# Side-chain swaps in a minibinder against YabP

The binder covered a surface built mainly from β-strands on YabP, a sporulation protein from Eubacteriales. Two stretches of the target chain met there, exposing nonpolar side chains bordered by charged ones. The binder was a helical protein of 89 residues. All structures and binding outcomes described here were computed, and none came from an assay.

Target sequence: MEEKIKQRRSHRLNMEDRKRLEMTGISDVISFDLNKILLETDYGVITVKGDNLHVNRLSVEKGELDIDGSIQSLEYSEVSSFGKKGESFFSRLMR

Starting binder: MSVAEELARELAAELAKYGVRPDLEALTPVLRGFLEAEEIEMEDFTAEARRLASGIEDPELRERAVRALEEFFVKSQFRYARRAREARQ

Computed backbone of the complex, before any changes:
């Protein structure tokens, strides 16, 4: 059994005017560009889509990340789903 | 080799794609400062990226380099800052 890794880090979002997004509980920045930012949390991967998206501030120790720009959408995807699908997409095709 | 020195070598490899050869001895303390900071304003990464790319004469290539370096700095912060703090203990 995988050990109970640890208590999951608290994750909060605050959005102002769809122009500023302040976040806690960020464990990794997977990728970012002007239209899309992918972030890892203990509660899944966040996809932030929009225009002129820029990271404003970050703190790895606190797990904090601030974004500004024009925010169009936020979507969560399950991390276990990515892990399973990351292996299984090509594995399924090769079965 | 320290975490900051490891990061400096990775950054030098990234800069080589743009024909830039940084002074690793001068770069390492700057990167150590970033890795040890409790929090980073993105404008600090942008300023360093512009300084590193300043020798690129083609304006379009220079701006592409600045954007790539900003991404490198942000991603490396999450990859390495924890390691740097643990190594300091």
């Amino acid at each position: 059994m995988e050990e109970k890794i640890k208590q999951r880090r608290s994750h909060r979002l605050n959005m102002e005017d769809r122009k500023r997004l302040e976040m806690t509980g960020i464990s990794d920045v997977i990728s970012f560009d002007l239209n899309k930012i992918l972030l890892e949390t203990d509660y899944g991967v966040i996809t932030v889509k929009g225009d002129n998206l820029h990271v404003n501030r970050l703190s790895v120790e606190k797990g904090e990340l601030d974004i500004d720009g024009s925010i169009q959408s936020l979507e969560y995807s399950e991390v276990s789903s990515f892990g399973k699908k990351g292996e299984s997409f090509f594995s399924r095709l090769m079965r | 080799m320290s975490v900051a020195e490891e990061l400096a070598r990775e950054l030098a490899a990234e800069l080589a794609k743009y024909g830039v050869r940084p002074d690793l001895e001068a770069l390492t303390p700057v990167l150590r400062g970033f890795l040890e900071a409790e929090e980073i304003e993105m404008e600090d990464f942008t300023a360093e990226a512009r300084r590193l790319a300043s020798g690129i004469e083609d304006p379009e290539l220079r701006e592409r380099a600045v954007r790539a370096l900003e991404e490198f700095f942000v991603k490396s912060q999450f990859r390495y800052a924890r390691r740097a703090r643990e190594a300091r203990q």

At the start, a binder loop and the beginning of helix 3 ran alongside target residues Val55 to Ser59, held by backbone hydrogen bonds. The binder's helix 4 lay across target Val29, Phe32, Leu58 and Val60. Each step made one swap in the parent, meaning the best design up to that point, and was compared with it.

## Step 1: E41H

The binder's Glu41, in the loop, made only glancing contact with target Asn56 and Arg57. Our model estimated that E41H boosted binding. The histidine settled against Arg57. An imidazole ring can lie flat against an arginine side chain, and that closer fit probably offered more than a loosely placed carboxylate had. The variant became the parent.

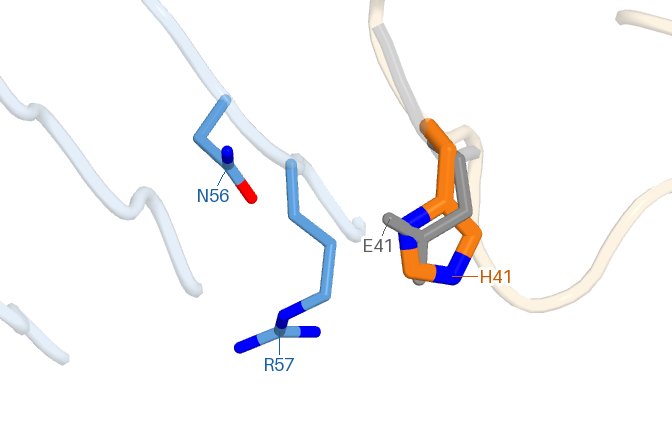
E41H beside target Asn56 and Arg57, with the old side chain in gray, the new one in orange and target residues in blue. In every panel, a dashed line is a polar contact in that particular model; some don't hold up in repeat predictions, and the text doesn't count them.

## Step 2: F45L

Phe45, in the binder's helix 3, only grazed target Leu58. Under F45L, predicted affinity for the target fell sharply. Leucine grazed the same residue, and binder Phe78 added a contact with target Leu65, so the contacts did not explain the loss. The ring may have supported the binder's own packing behind the interface.

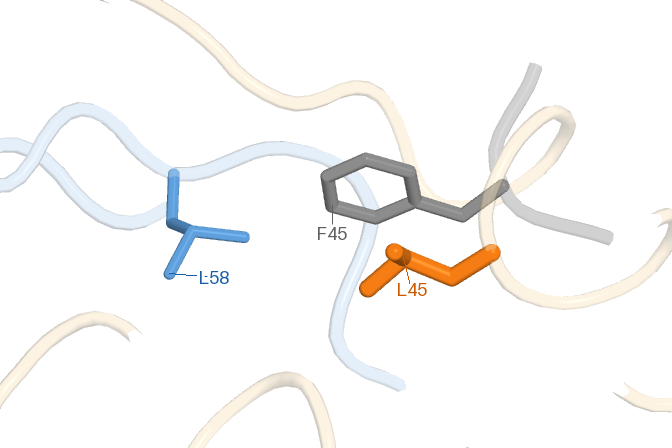
F45L with target Leu58.

## Step 3: F78H

Phe78, in the binder's helix 4, rested against target Ile26, Ser27, Asp28, Val29, Leu58 and Val60. In the F78H variant, modelled recognition of the target was poorer than in the parent. Histidine kept only Asp28, Val29 and Val60, and small gains elsewhere did not compensate. A smaller, more polar ring seemed to fill this largely nonpolar hollow less well.

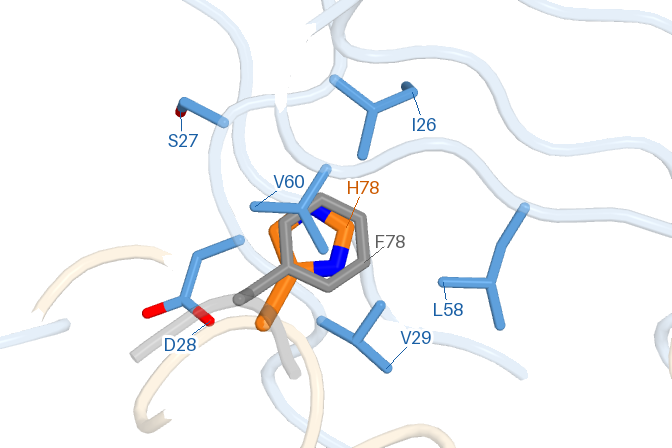
F78H among target Ile26, Ser27, Asp28, Val29, Leu58 and Val60.

## Step 4: M42L

The binder's Met42, in helix 3, lay against target Val55 and Asn56 and shared a backbone hydrogen bond with Asn56. For the complex, M42L was predicted to be a strongly affinity-reducing change. Leucine retained all of this and also touched target His54, leaving no obvious cause among the contacts. Its branched shape may have fitted poorly where flexible methionine could adapt.

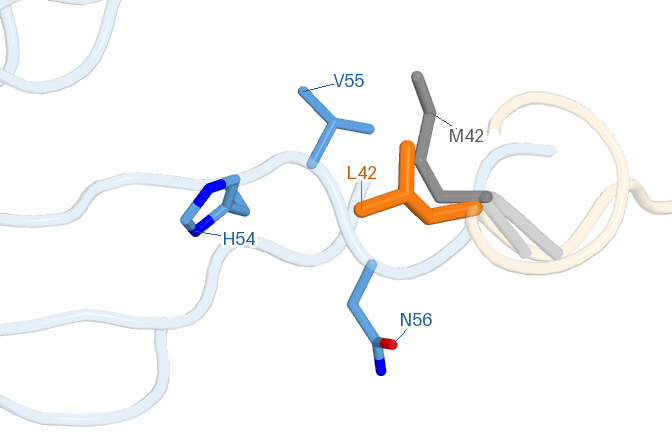
M42L next to target His54, Val55 and Asn56.

## Step 5: F78Y

This swap added a hydroxyl to binder Phe78, whose ring sat between the target's Ile26 to Val29 stretch and its Leu58 and Val60. Our model estimated that F78Y left binding about the same. Tyrosine kept every partner except Ile26, while binder Gln77 lost touch with Val60. The six-membered ring probably preserved most of the fit, but the swap was not carried forward.

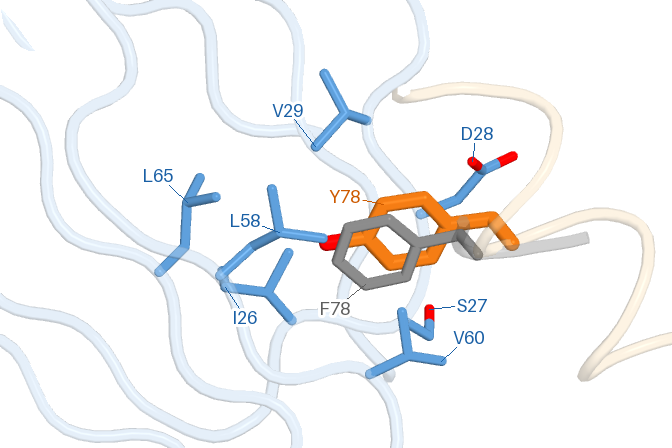
F78Y with target Ile26 to Val29, Leu58, Val60 and Leu65.

## Step 6: F78L

Here leucine replaced binder Phe78, the aromatic residue that bridged the target's two stretches around Val29 and Leu58. Under F78L, computed affinity dropped steeply. Of the ring's partners, leucine reached only target Val60. Being nonpolar was apparently not enough, and the site seemed to need the length and breadth of a ring.

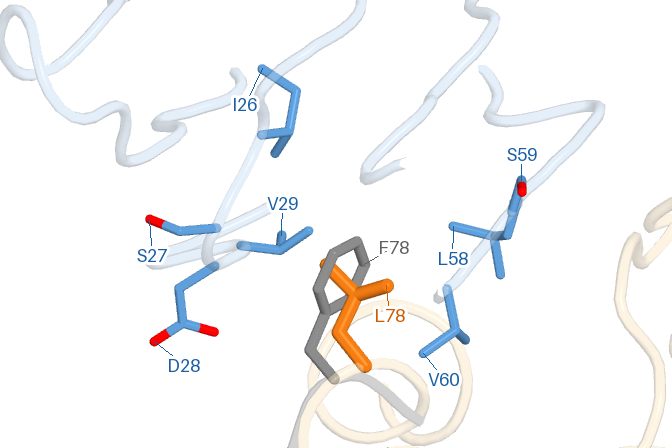
F78L with target Ile26 to Val29 and Leu58 to Val60.

## Step 7: Q77M

Gln77, in the binder's helix 4, leaned on target Leu58 and Val60. In the Q77M variant, predicted recognition improved over the parent. Methionine touched only Leu58, but a nonpolar chain likely suited that neighbor better than an amide, which is costly to strip of water.

Charges shifted as well. Binder Arg82 gained a salt bridge to target Asp28, and binder Glu38 no longer sat near the like-charged target Glu61, although binder Arg85 approached target Arg9. These shifts may have contributed. The new parent was E41H/Q77M.

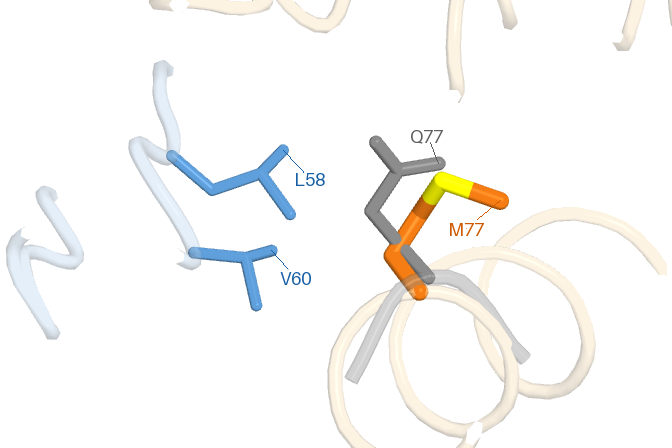
Q77M with target Leu58 and Val60.

## Step 8: F78R

In this parent, binder Phe78 contacted target Ile26, Asp28, Val29, Leu58, Val60 and Leu65. F78R was modelled as a change that greatly reduced affinity. Arginine touched only target Ser27, hydrogen bonding to its backbone, and the bridge from binder Arg82 to target Asp28 disappeared. One polar bond was probably poor payment for leaving the hollow empty.

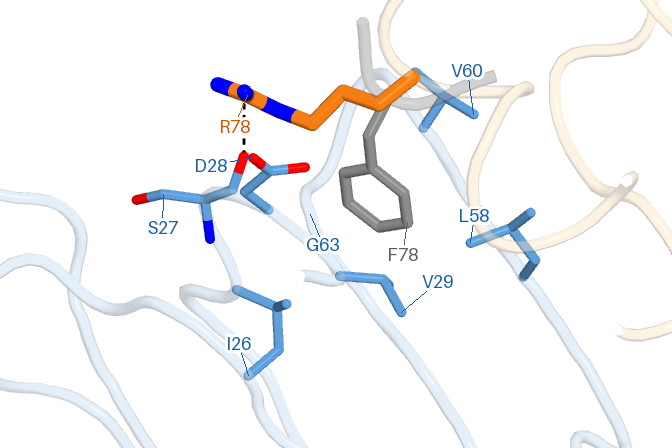
F78R with target Ile26 to Val29, Leu58, Val60 and Gly63.

## Step 9: E71Q

The binder's Glu71, in helix 4, lay against target Phe32 and made a hydrogen bond to its backbone. Our model estimated that E71Q made little difference to binding. Glutamine lost the bond but stayed on Phe32 and also touched target Asp33. Neither the charge nor that bond appeared essential, and the parent kept glutamate.

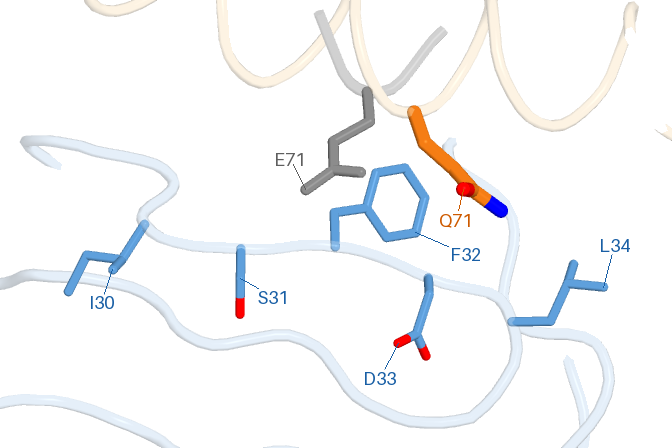
E71Q beside target Ile30 to Leu34, including Phe32 and Asp33.

## Step 10: A81M

Ala81, in the binder's helix 4, sat against target Val60. Under A81M, expected affinity went down. Methionine found no partner beyond Val60, and binder Val74 lost its contact with target Val29. The extra bulk may have propped the helix away from a surface that alanine already met.

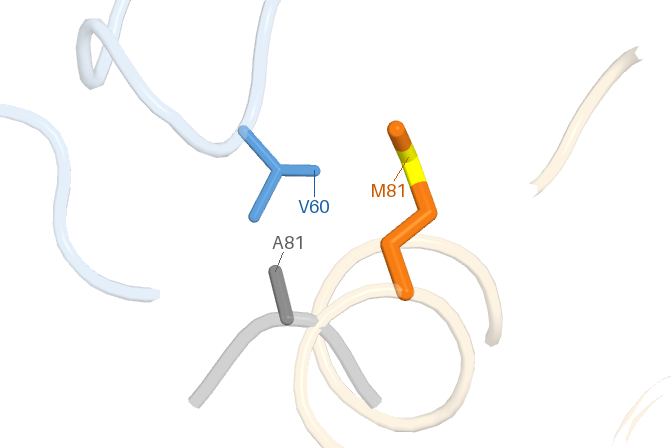
A81M with target Val60.

## Step 11: E39K

Glu39, in the binder's loop, lay along target Arg57 and formed a salt bridge with it. In the E39K variant, computed recognition was far poorer than in the parent. Lysine still lay along Arg57, but now brought two positive charges together, and binder Met77 lost contact with target Leu58. Trading attraction for repulsion was the likely cause.

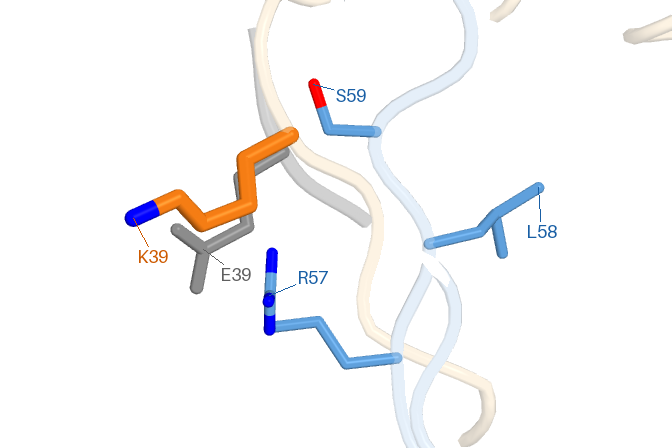
E39K near target Arg57, Leu58 and Ser59.

## Step 12: F78Y

Tyrosine was tried again at binder position 78, now beside Met77, where phenylalanine touched target Ile26, Asp28, Val29, Leu58, Val60 and Leu65. In this complex, F78Y was predicted to be affinity-reducing. Tyrosine gained Ser27 but lost Ile26, Leu58 and Leu65, and binder Arg82 no longer paired with target Asp28.

The parent of step 5 had lacked both the Leu65 contact and that salt bridge, so the hydroxyl may have had more to disturb this time. The cost of a swap could depend on its neighbors.

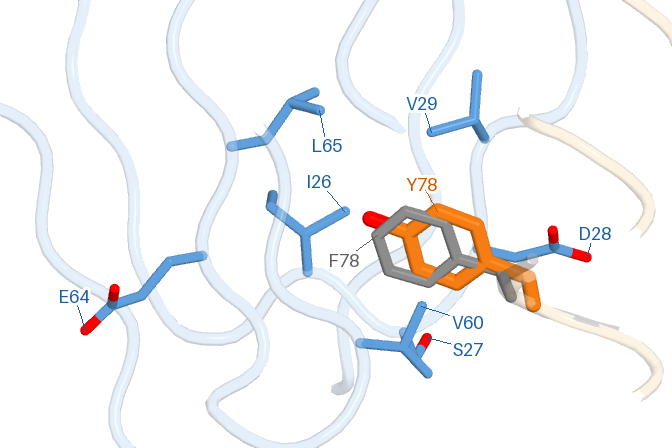
F78Y with target Ile26 to Val29, Val60, Glu64 and Leu65.

## Step 13: E38D

Glu38, in the binder's loop, used its backbone to hydrogen bond with target Ser59. Our model estimated that E38D left binding essentially unchanged. Aspartate made the same bond, which suggested that a main-chain contact could tolerate a shorter side chain. The parent was retained.

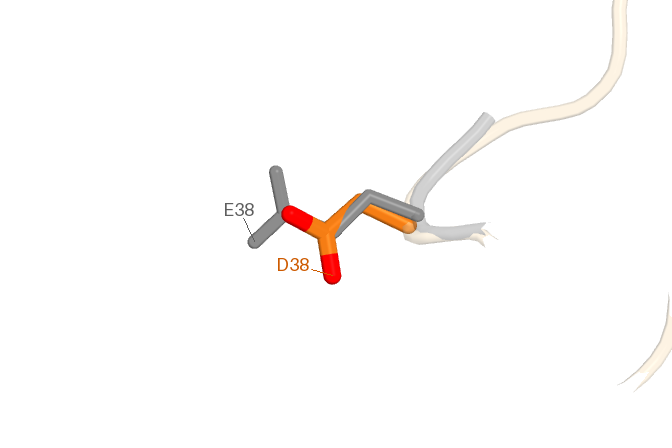
E38D, with no target residue near enough to be drawn.

## Step 14: E39D

This swap shortened binder Glu39, which both rested on target Arg57 and paired with its charge. Under E39D, modelled affinity fell a long way. Aspartate kept the salt bridge but no longer rested on the arginine. Lysine had kept the packing and lost the charge pairing, so the two results together suggested that the position needed both glutamate's reach and its negative charge.

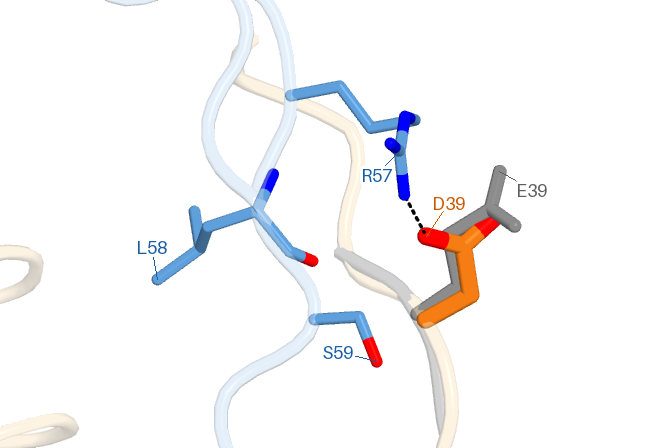
E39D near target Arg57, Leu58 and Ser59.

## Step 15: A84R

Ala84, toward the end of the binder's helix 4, had no lasting contact with the target. In the A84R variant, predicted recognition was better than in the parent. Arginine formed a salt bridge with target Glu61. Its length apparently let it reach an acid at the rim of the site without disturbing the existing contacts. The parent became E41H/Q77M/A84R.

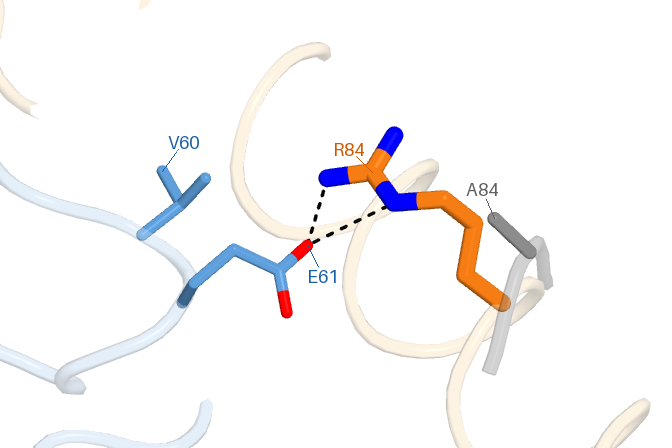
A84R with target Val60 and Glu61.

## Step 16: K75R

Lys75, in the binder's helix 4, lay against target Val29. K75R was computed to be a roughly affinity-neutral change. Arginine kept that contact and added a hydrogen bond to the backbone of target Ile30. A bond near the solvent may only replace one to water, which could explain the lack of gain. Lysine stayed.

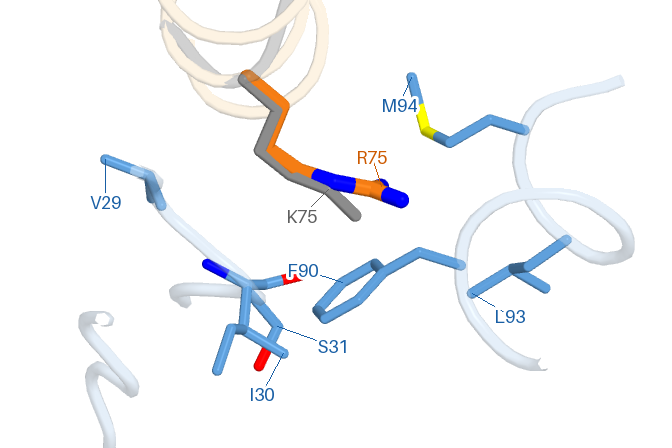
K75R, with the old binder overlaid on the new pose, near target Val29, Ile30, Ser31, Phe90, Leu93 and Met94.

## Step 17: E70I

Glu70, in the binder's helix 4, just brushed target Phe32. Our model estimated that E70I did not appreciably change binding. Isoleucine made fuller contact with Phe32, and binder Met42 reached target Leu58, but binder Val74 lost target Val55. The gains and the loss may have canceled, and the swap was not kept.

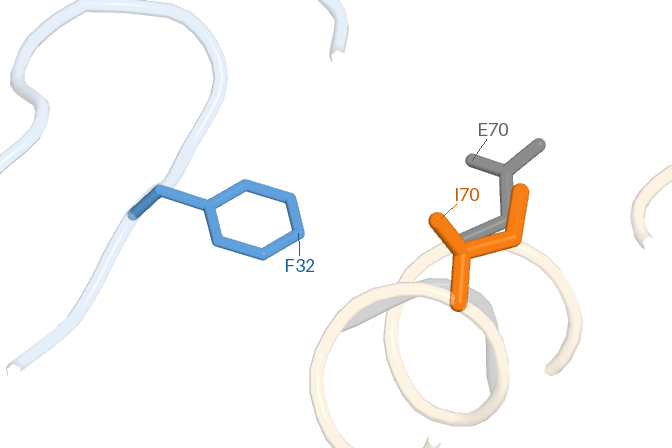
E70I with target Phe32.

## Step 18: V74K

The binder's Val74, in helix 4, nestled among target Val29, Phe32 and Val55. Under V74K, predicted affinity collapsed. The model could not place the variant on the target with confidence, so no new contacts could be assigned. A long, charged side chain was presumably hard to bury among three nonpolar ones.

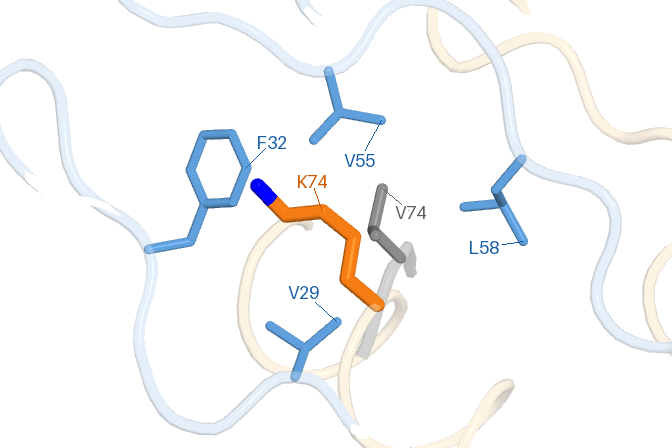
V74K with target Val29, Phe32, Val55 and Leu58.

## The resulting design

The best design overall was E41H/Q77M/A84R. It was predicted to bind far better than the starting binder, and its interface was modelled with confidence.

Final binder: MSVAEELARELAAELAKYGVRPDLEALTPVLRGFLEAEEIHMEDFTAEARRLASGIEDPELRERAVRALEEFFVKSMFRYARRRREARQ

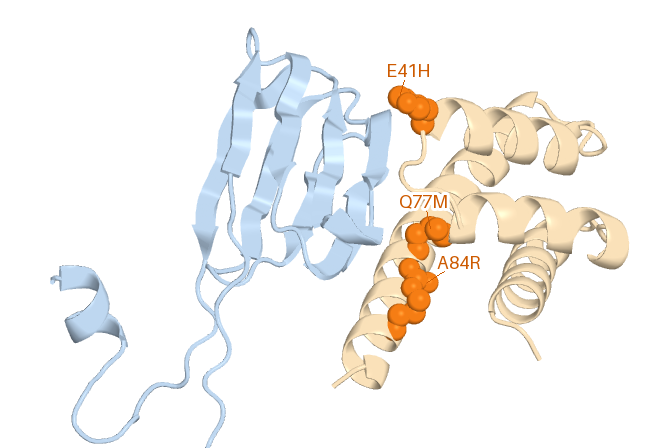
The whole final complex, with the target in pale blue, the binder in pale orange and the side chains changed from the start as orange spheres.

## What this target wants from a binder

The predictions favored a closely fitted nonpolar center on the binder's helix 4. Phenylalanine at 78 best filled the hollow around target Val29, Leu58 and Val60, with Val74 against target Val29, Phe32 and Val55. Beside them, methionine at 77 suited target Leu58, and a small alanine at 81 suited target Val60.

Along the target's Val55 to Ser59 strand, the favored designs kept backbone hydrogen bonds from binder residues 38, 40 and 42. They flanked target Arg57 with a full-length glutamate at 39 and a histidine at 41, and retained the binder's Met42 and Phe45. At the rim they placed binder Arg84 opposite target Glu61, and binder Arg82 opposite target Asp28 and Glu40. Binder positions 38, 70, 71 and 75 tolerated the one swap tried at each.

The predictions argued against positive charges at binder positions 74 and 78, a smaller or more polar residue at 78, and added bulk at 81. They also disfavored reversing the charge or shortening the chain at 39, and placing leucine at 42 or 45, however conservative those swaps looked.